# Reading a minibinder's interface with a Burkholderia tail fiber assembly protein

Our target is a tail fiber assembly protein from Burkholderia, and its designed partner is a helical minibinder of 76 residues.

Here is the target: MFFDVTNWYWIVGGDESRVWSSRRARFVDVTDAEYLEWIEAGGASTKIDTIDSLGDTLYAQYPAGAPQTASVVRASRNSALAACDWIAIRQADAGTLSDAQWAAWRAYRQALRDIPQQASFPSEVVWPSPPAL

And here is the starting binder: MSEALKEAKREVREVVEELFEEAKGEITEKRIKKVKTEIRLAAGQLKMELGLTPKEFEELEKEGMEYFEELVEEYR

A model of the two together, with the target as the first chain:
């Protein structure tokens, strides 16, 4: 029987009517069948004060399971920017991208930087798609 | 006290000592709350790993919390 942060449950802000599921990245009712199976297997939900604290906690260990708080969305955006920093390095080193390819990557990176300016941030973020190579 | 709970108490106290050492340079209310959350998570992990009962789990959390509070008080 393994502890698994990718399948764990949290009680947030004292609301015991529901639990956050890291596997499903959402709240579920305490009558949820998968949750009840987890309890039967010996699990106990971890209490945490706020959704913001849960976001930071899960993002450090399992980002895919974290609630989409402002802090978590900014961290995901920064990770996406870092994941494509190599494009700027390759262009500076070898200049192998066409003008159109380079413009597309610059636009993608700018759209990432602009995520906190979206009217629906952080609850409903429109994520840009990276260009094809 | 069960052998599982005895082992769990030893392990949670070690976790608390490690968390305290990381926190003792700046013991704020925010840092204390963060440590308490990590103690609760560690207790839940041990409950599942060692097969503790719900009552033993409650006792384990209490052990970890009280020990952390002792370390904070002794530090200042």
């Amino acid at each position: 029987m393994f502890f698994d942060v990718t399948n764990w449950y949290w009680i947030v802000g004292g609301d015991e009517s529901r639990v956050w599921s890291s596997r499903r990245a959402r709240f579920v009712d305490v009558t949820d069948a998968e949750y009840l199976e987890w309890i039967e297997a010996g699990g106990a939900s971890t209490k945490i004060d706020t959704i913001d604290s849960l976001g930071d906690t899960l993002y450090a260990q399992y980002p895919a399971g974290a609630p989409q708080t402002a802090s978590v969305v900014r961290a995901s955006r920064n990770s996406a920017l870092a994941a494509c920093d190599w494009i700027a390095i390759r262009q500076a080193d070898a200049g192998t991208l066409s003008d159109a390819q380079w413009a597309a990557w610059r636009a993608y990176r700018q759209a990432l930087r602009d995520i906190p300016q979206q009217a629906s941030f952080p609850s409903e973020v429109v994520w840009p798609s990276p260009p094809a190579l | 006290m069960s052998e599982a709970l005895k082992e769990a108490k030893r392990e949670v106290r070690e976790v608390v000592e490690e968390l305290f050492e990381e926190a003792k340079g700046e013991i704020t209310e925010k840092r204390i709350k963060k440590v308490k959350t990590e103690i609760r998570l560690a207790a839940g992990q041990l409950k599942m790993e060692l097969g503790l009962t719900p009552k033993e789990f409650e006792e384990l959390e209490k052990e970890g919390m009280e020990y952390f509070e002792e370390l904070v008080e002794e530090y200042r």

Let's begin with the site. The target's N-terminal stretch offers M1, D4, V5 and the aromatic residues F3, W8 and W10. Nearby, a helix carrying W38 and A41 leads into a loop of small residues, G42, G43 and A44, and then into a strand with T46, K47 and I48. T57 and Q61 sit on another helix.

The starting binder meets this surface mainly through its second helix, using T37, R40, L41, Q45, K47 and M48, with F57 reaching over from the third. Notice that each chain has its own K47.

All the structures and binding outcomes here are computed, not measured. We compare each variant with the best design so far, which we call the incumbent, and mutations are always in the binder.

## 1. K33I, L41V and M48Q

We start with K33I, L41V and M48Q, all on the second helix, and predicted affinity rises. Position 33 stays peripheral, grazing target S53 instead of D49. V41 keeps target F3 and T46 but trades W8 for W10, while Q48 holds on to the target's glycines and gives up methionine's contacts with W8 and W38. Elsewhere, binder Q45 gains a hydrogen bond to the backbone of target D4 and settles against W8. That may help, though we can't credit any single mutation. All three carry forward.

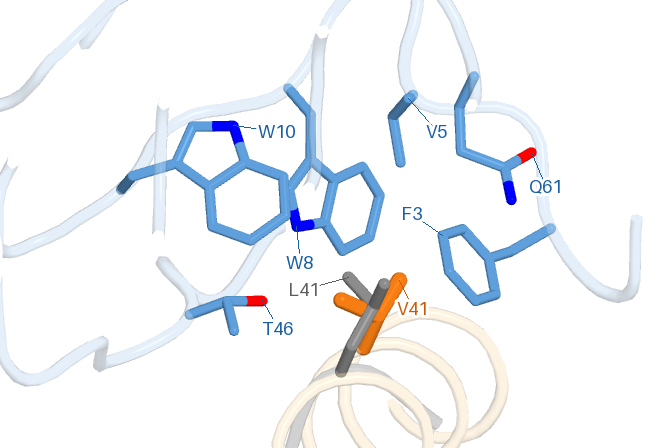
L41V among target F3, W8, W10 and T46, with the old side chain in gray, the new one in orange and target residues in blue. These views use one predicted model apiece and draw its polar contacts as dashes; a bond that most other predictions lack is treated as absent in the text.

## 2. E38L

E38L, on the same helix, scores above the incumbent. The glutamate rests against target F3, and leucine keeps that contact while reaching Q61. Binder V15 now meets F3 as well. An aromatic ring is probably better served by a hydrocarbon neighbor than by a carboxylate, which is costly to take out of water. We keep L38.

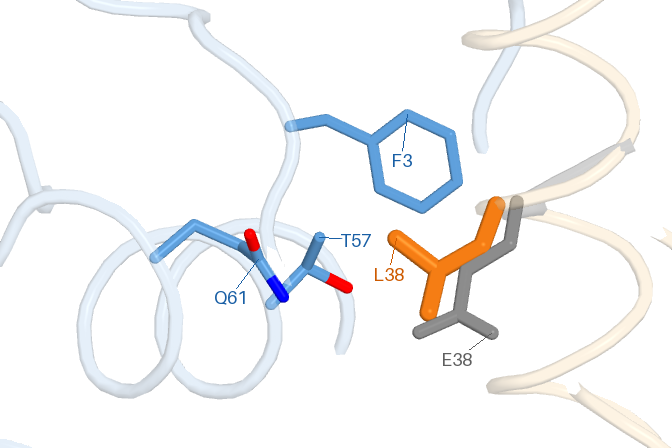
E38L beside target F3, T57 and Q61.

## 3. K47R and Q48M

With K47R and Q48M together, predicted affinity falls sharply. The binder's lysine donates a hydrogen bond to the backbone of target G42 and lies against A44, whereas arginine only brushes A44. Methionine adds contact with target W38, but binder E22 loses its bond to the backbone of M1. The lost loop bond is a reasonable suspect, although this pair alone can't settle the matter. The incumbent stays.

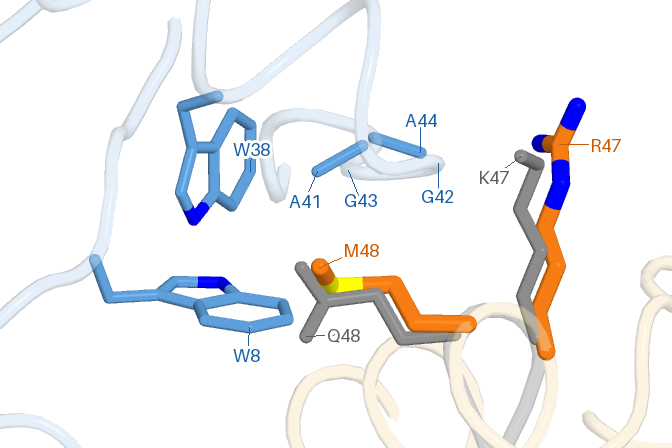
K47R and Q48M near target W8, W38 and the G42 to A44 loop.

## 4. G44M

G44M scores far below the incumbent. This glycine on the second helix only just reaches target W8, and with methionine there, the binder has no reliable predicted placement. Glycine has no side chain, so its likely job is to let the helix come close to the target. We keep it.

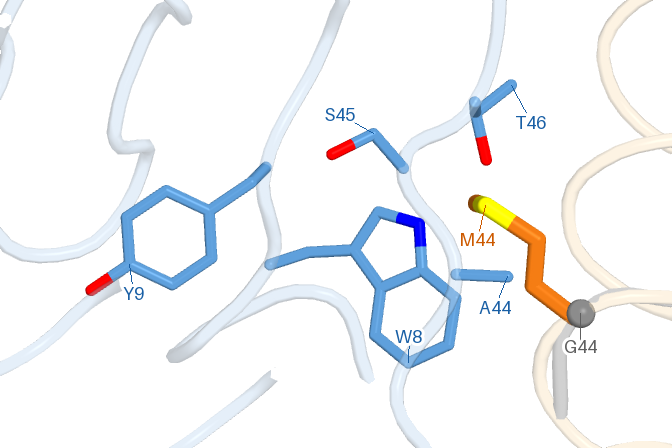
G44M laid onto the earlier design's pose, near target W8, Y9, A44 and T46.

## 5. Q48M

Now take Q48M alone: predicted affinity is about unchanged. Methionine retains glutamine's contacts with target W8, G42 and G43 and adds W38 and A41, so a wider footprint needn't bring a benefit. Q48 stays. Because variant 3 differs from this one only by K47R, we can now attribute its large loss to arginine. Positive charge alone apparently doesn't replace lysine's fit against the loop.

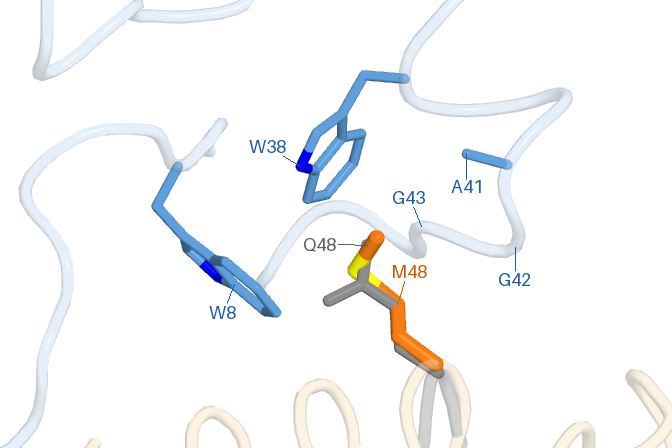
Q48M with target W8, W38, A41, G42 and G43.

## 6. G44L and Q48I

Combine G44L with Q48I, and predicted affinity falls a long way. In the incumbent, both positions lie near target W8, and Q48 also covers the loop glycines. The variant gives no trustworthy complex to inspect. Crowding at position 44 would agree with G44M, though isoleucine may contribute, and neither mutation is kept.

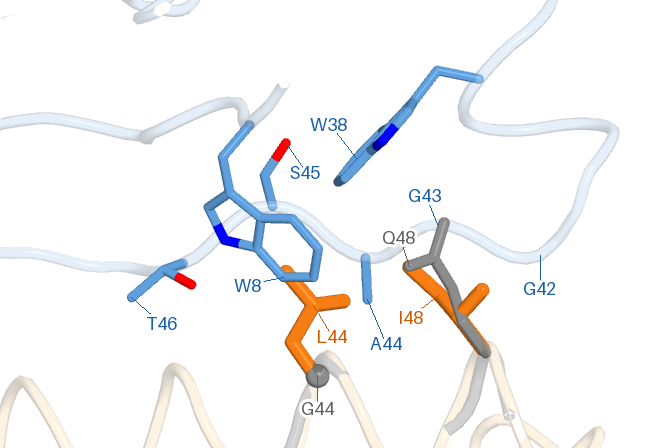
G44L and Q48I laid onto the earlier design's pose, by target W8, W38 and G42 to T46.

## 7. Q45F and K47A

The pair Q45F and K47A scores far below the incumbent. The original side chains bond to the target backbone, Q45 at D4 and K47 at G42, and neither phenylalanine nor alanine has a side chain that can do so. That is a plausible cause, but the variant's placement is too uncertain to check. The incumbent holds.

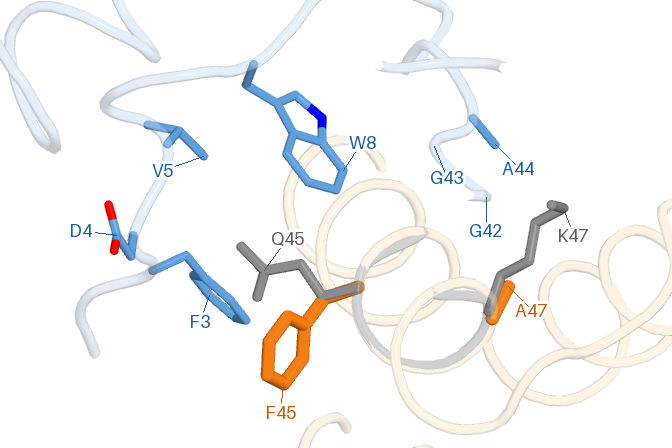
Q45F and K47A laid onto the earlier design's pose, with target D4, W8, G42 and A44.

## 8. V41A, K47R and Q48P

Predicted affinity falls steeply with V41A, K47R and Q48P. Binder A41 retains target F3 but loses W10 and T46, arginine again lacks the bond to G42, and proline keeps only G42 of glutamine's partners. Proline also tends to disrupt helices. Each mutation could therefore cost something, and none carries forward.

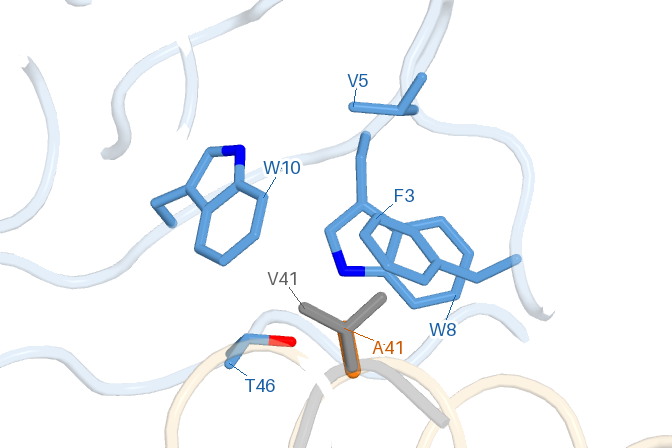
V41A facing target F3, V5, W8, W10 and T46.

## 9. V41L, Q45F and K47S

Here we have V41L, Q45F and K47S, and the variant scores far below the incumbent. No dependable arrangement emerges, so we can't see how leucine replaces valine against target F3, W10 and T46. As in variant 7, the side chains that bond to target D4 and G42 are both replaced, which may explain the loss. We stay with the incumbent.

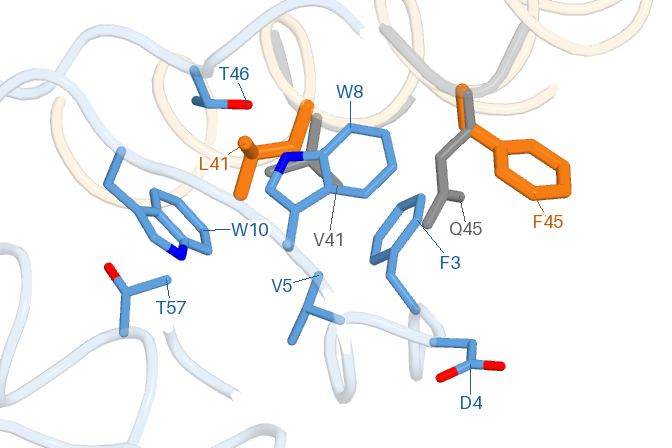
V41L and Q45F laid onto the earlier design's pose, around target F3, D4, W8 and W10.

## 10. I33Q and V41L

When I33Q accompanies V41L, predicted affinity rises. Position 33 remains on the fringe, skimming target D49 instead of S53. Leucine keeps target F3 and W10, gives up T46, and adds V5 and W8, while binder Q45 picks up F3. Fuller packing of this hydrophobic patch is an attractive explanation. Still, the mutations come together, and variant 1 improves while carrying the reverse change at 41, so leucine's advantage is an inference. This becomes the incumbent.

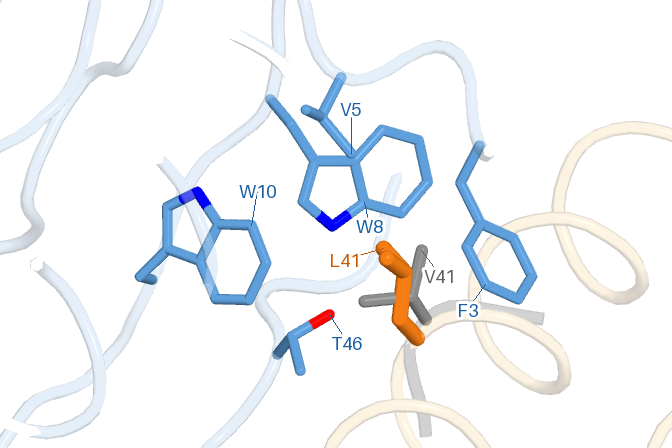
V41L amid target F3, V5, W8, W10 and T46.

## 11. L41Y, Q45L and K47R

L41Y, Q45L and K47R bring a large fall in predicted affinity. With no credible complex, we have to reason from the incumbent. Tyrosine may be too bulky where leucine nestles among the target's aromatics, L45 cannot make the side-chain bond to target D4, and arginine at 47 is already a predicted liability. We keep none of them.

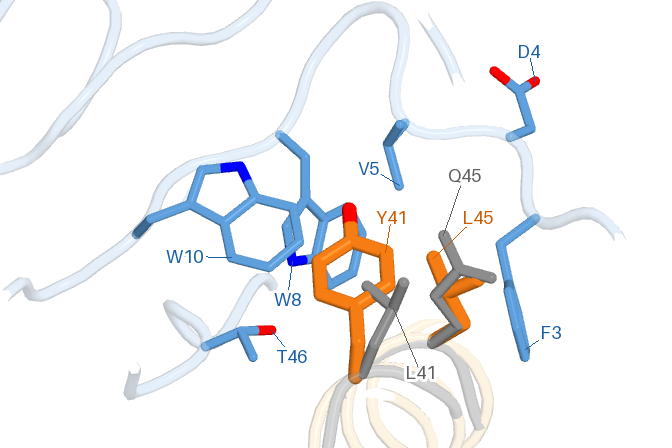
L41Y and Q45L laid onto the earlier design's pose, against target F3, D4, W8 and W10.

## 12. R40F

On its own, R40F scores far below the incumbent. Binder R40 lies along target K47 and hydrogen-bonds to its backbone, while the phenylalanine variant can't be placed with confidence. A ring offers packing but no donor, suggesting that this target strand needs a polar partner. R40 remains.

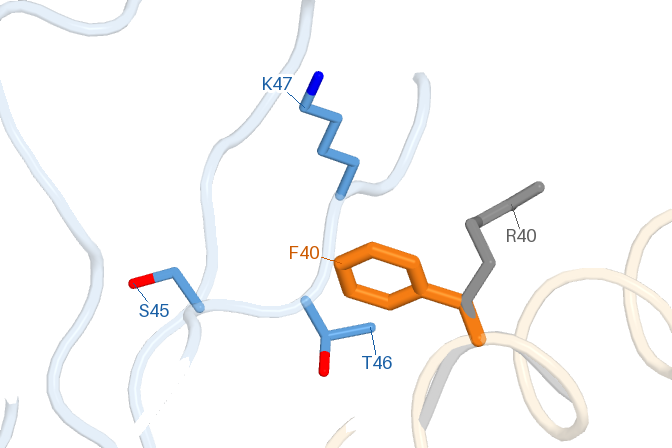
R40F laid onto the earlier design's pose, next to target S45, T46 and K47.

## 13. L41F, K47Y and Q48K

For L41F, K47Y and Q48K, predicted affinity falls heavily. These mutations alter both the leucine in the target's aromatic patch and the residues facing target G42. The prediction leaves the binder's position unresolved, so contacts can't tell us which matters most. The incumbent stands.

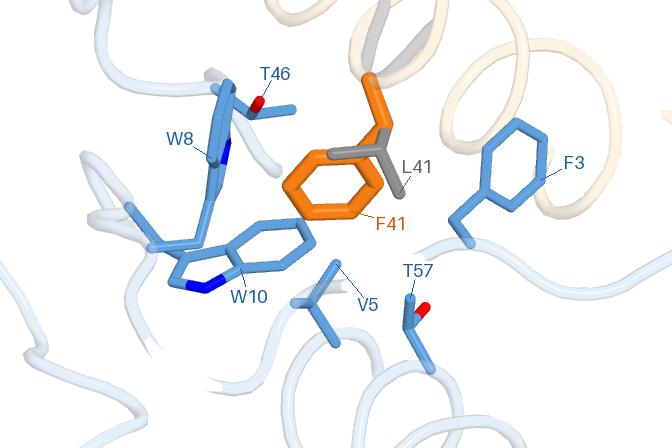
L41F laid onto the earlier design's pose, among target F3, V5, W8 and W10.

## 14. E18R

Over on the first helix, E18R scores about level with the incumbent. Glutamate and arginine both lean on target M1. Since reversing the charge makes so little difference, this contact probably depends little on the end of the side chain. We retain E18.

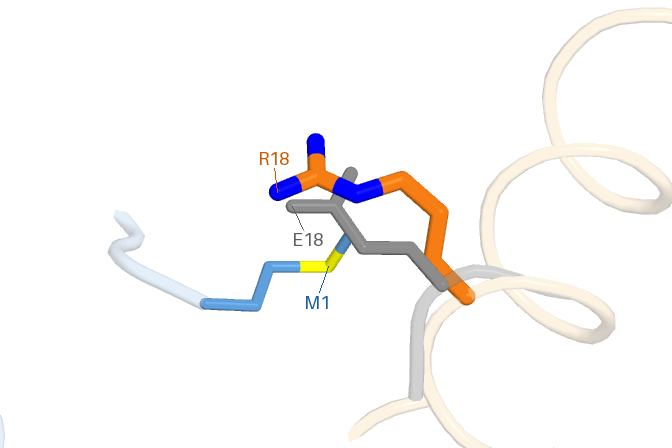
E18R alongside target M1.

## 15. L41K and F57W

Put L41K together with F57W on the third helix, and predicted affinity falls sharply. The binder also docks differently. Position 41 leaves the target's aromatic patch for T6, and position 57 leaves target A44 for A25 and A64. Burying lysine's charge among rings would likely be costly, although the larger tryptophan may share the blame. Neither is adopted.

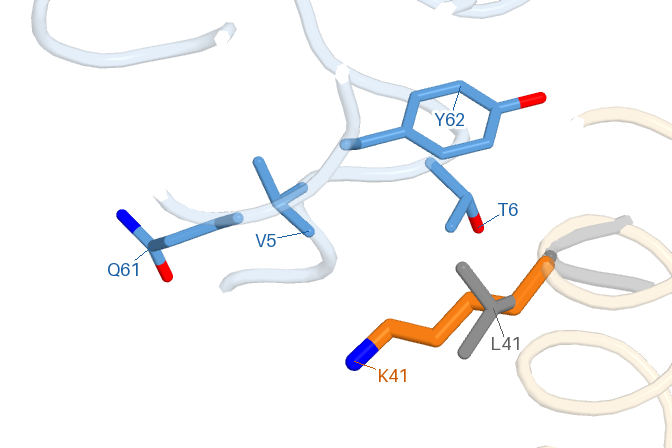
L41K with target V5, T6, Q61 and Y62, the old binder laid onto the variant's pose.

## 16. E22L and R40E

The variant with E22L and R40E scores far below the incumbent. Binder E22 and R40 lose their bonds to the backbones of target M1 and K47, and the binder relocates. L22 now meets target V12, F27 and I51, while E40 bonds to T69 and S71. Neither replacement can reproduce the original hydrogen-bonding chemistry, and the new contacts apparently don't compensate. The incumbent is unchanged.

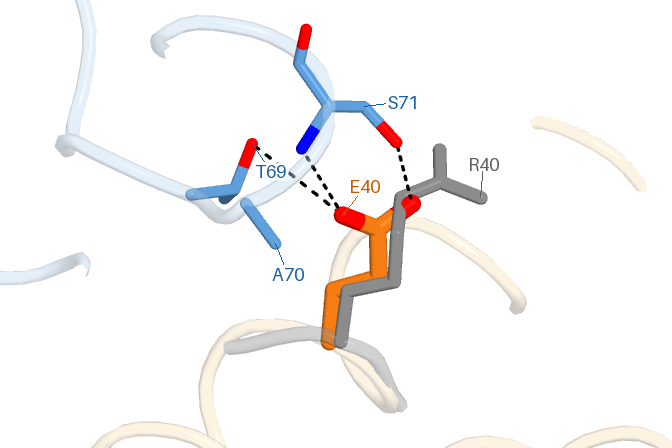
R40E with target T69, A70 and S71, the old binder laid onto the variant's pose.

## The overall design and what the target wants

The best design is variant 10, which scores far above the start and differs from it by K33Q, E38L and M48Q.

Its sequence is: MSEALKEAKREVREVVEELFEEAKGEITEKRIQKVKTLIRLAAGQLKQELGLTPKEFEELEKEGMEYFEELVEEYR

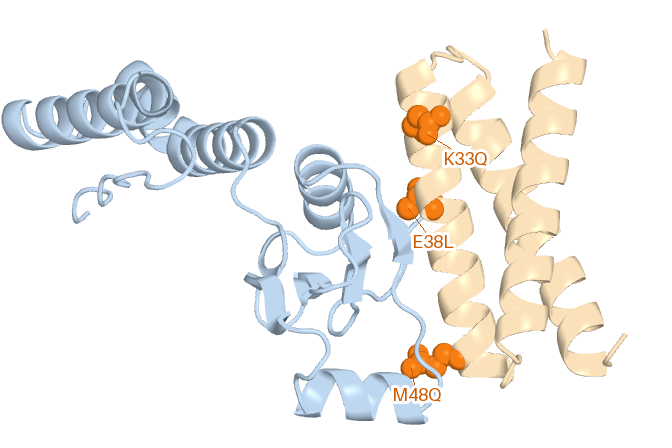
The whole final complex, with the target in pale blue, the binder in pale orange and side chains that differ from the start as orange spheres.

So what do the predictions favor? They favor a second helix that brings aliphatic side chains to the target's aromatic patch: leucine at 38 against F3, and leucine at 41 against F3, V5, W8 and W10, with valine also workable there. Glycine at binder position 44 seems to allow the close approach.

Around that center, they favor polar side chains that bond to the target's backbone: binder R40 to target K47, binder Q45 to D4, binder K47 to G42 and binder E22 to M1. The evidence is cleanest for 40 and 47, since 22 and 45 change only alongside other positions. Binder T37 and F57 add packing against target I48 and A44. There is some freedom at binder positions 18, which accepts either charge, and 48, which accepts glutamine or methionine.

The predictions argue against bulk at 44, phenylalanine at 40 and even the conservative arginine at 47. More tentatively, they disfavor tiny, charged or aromatic residues at 41, glutamate at 40, and hydrophobic replacements for the backbone-bonding side chains at 22 and 45.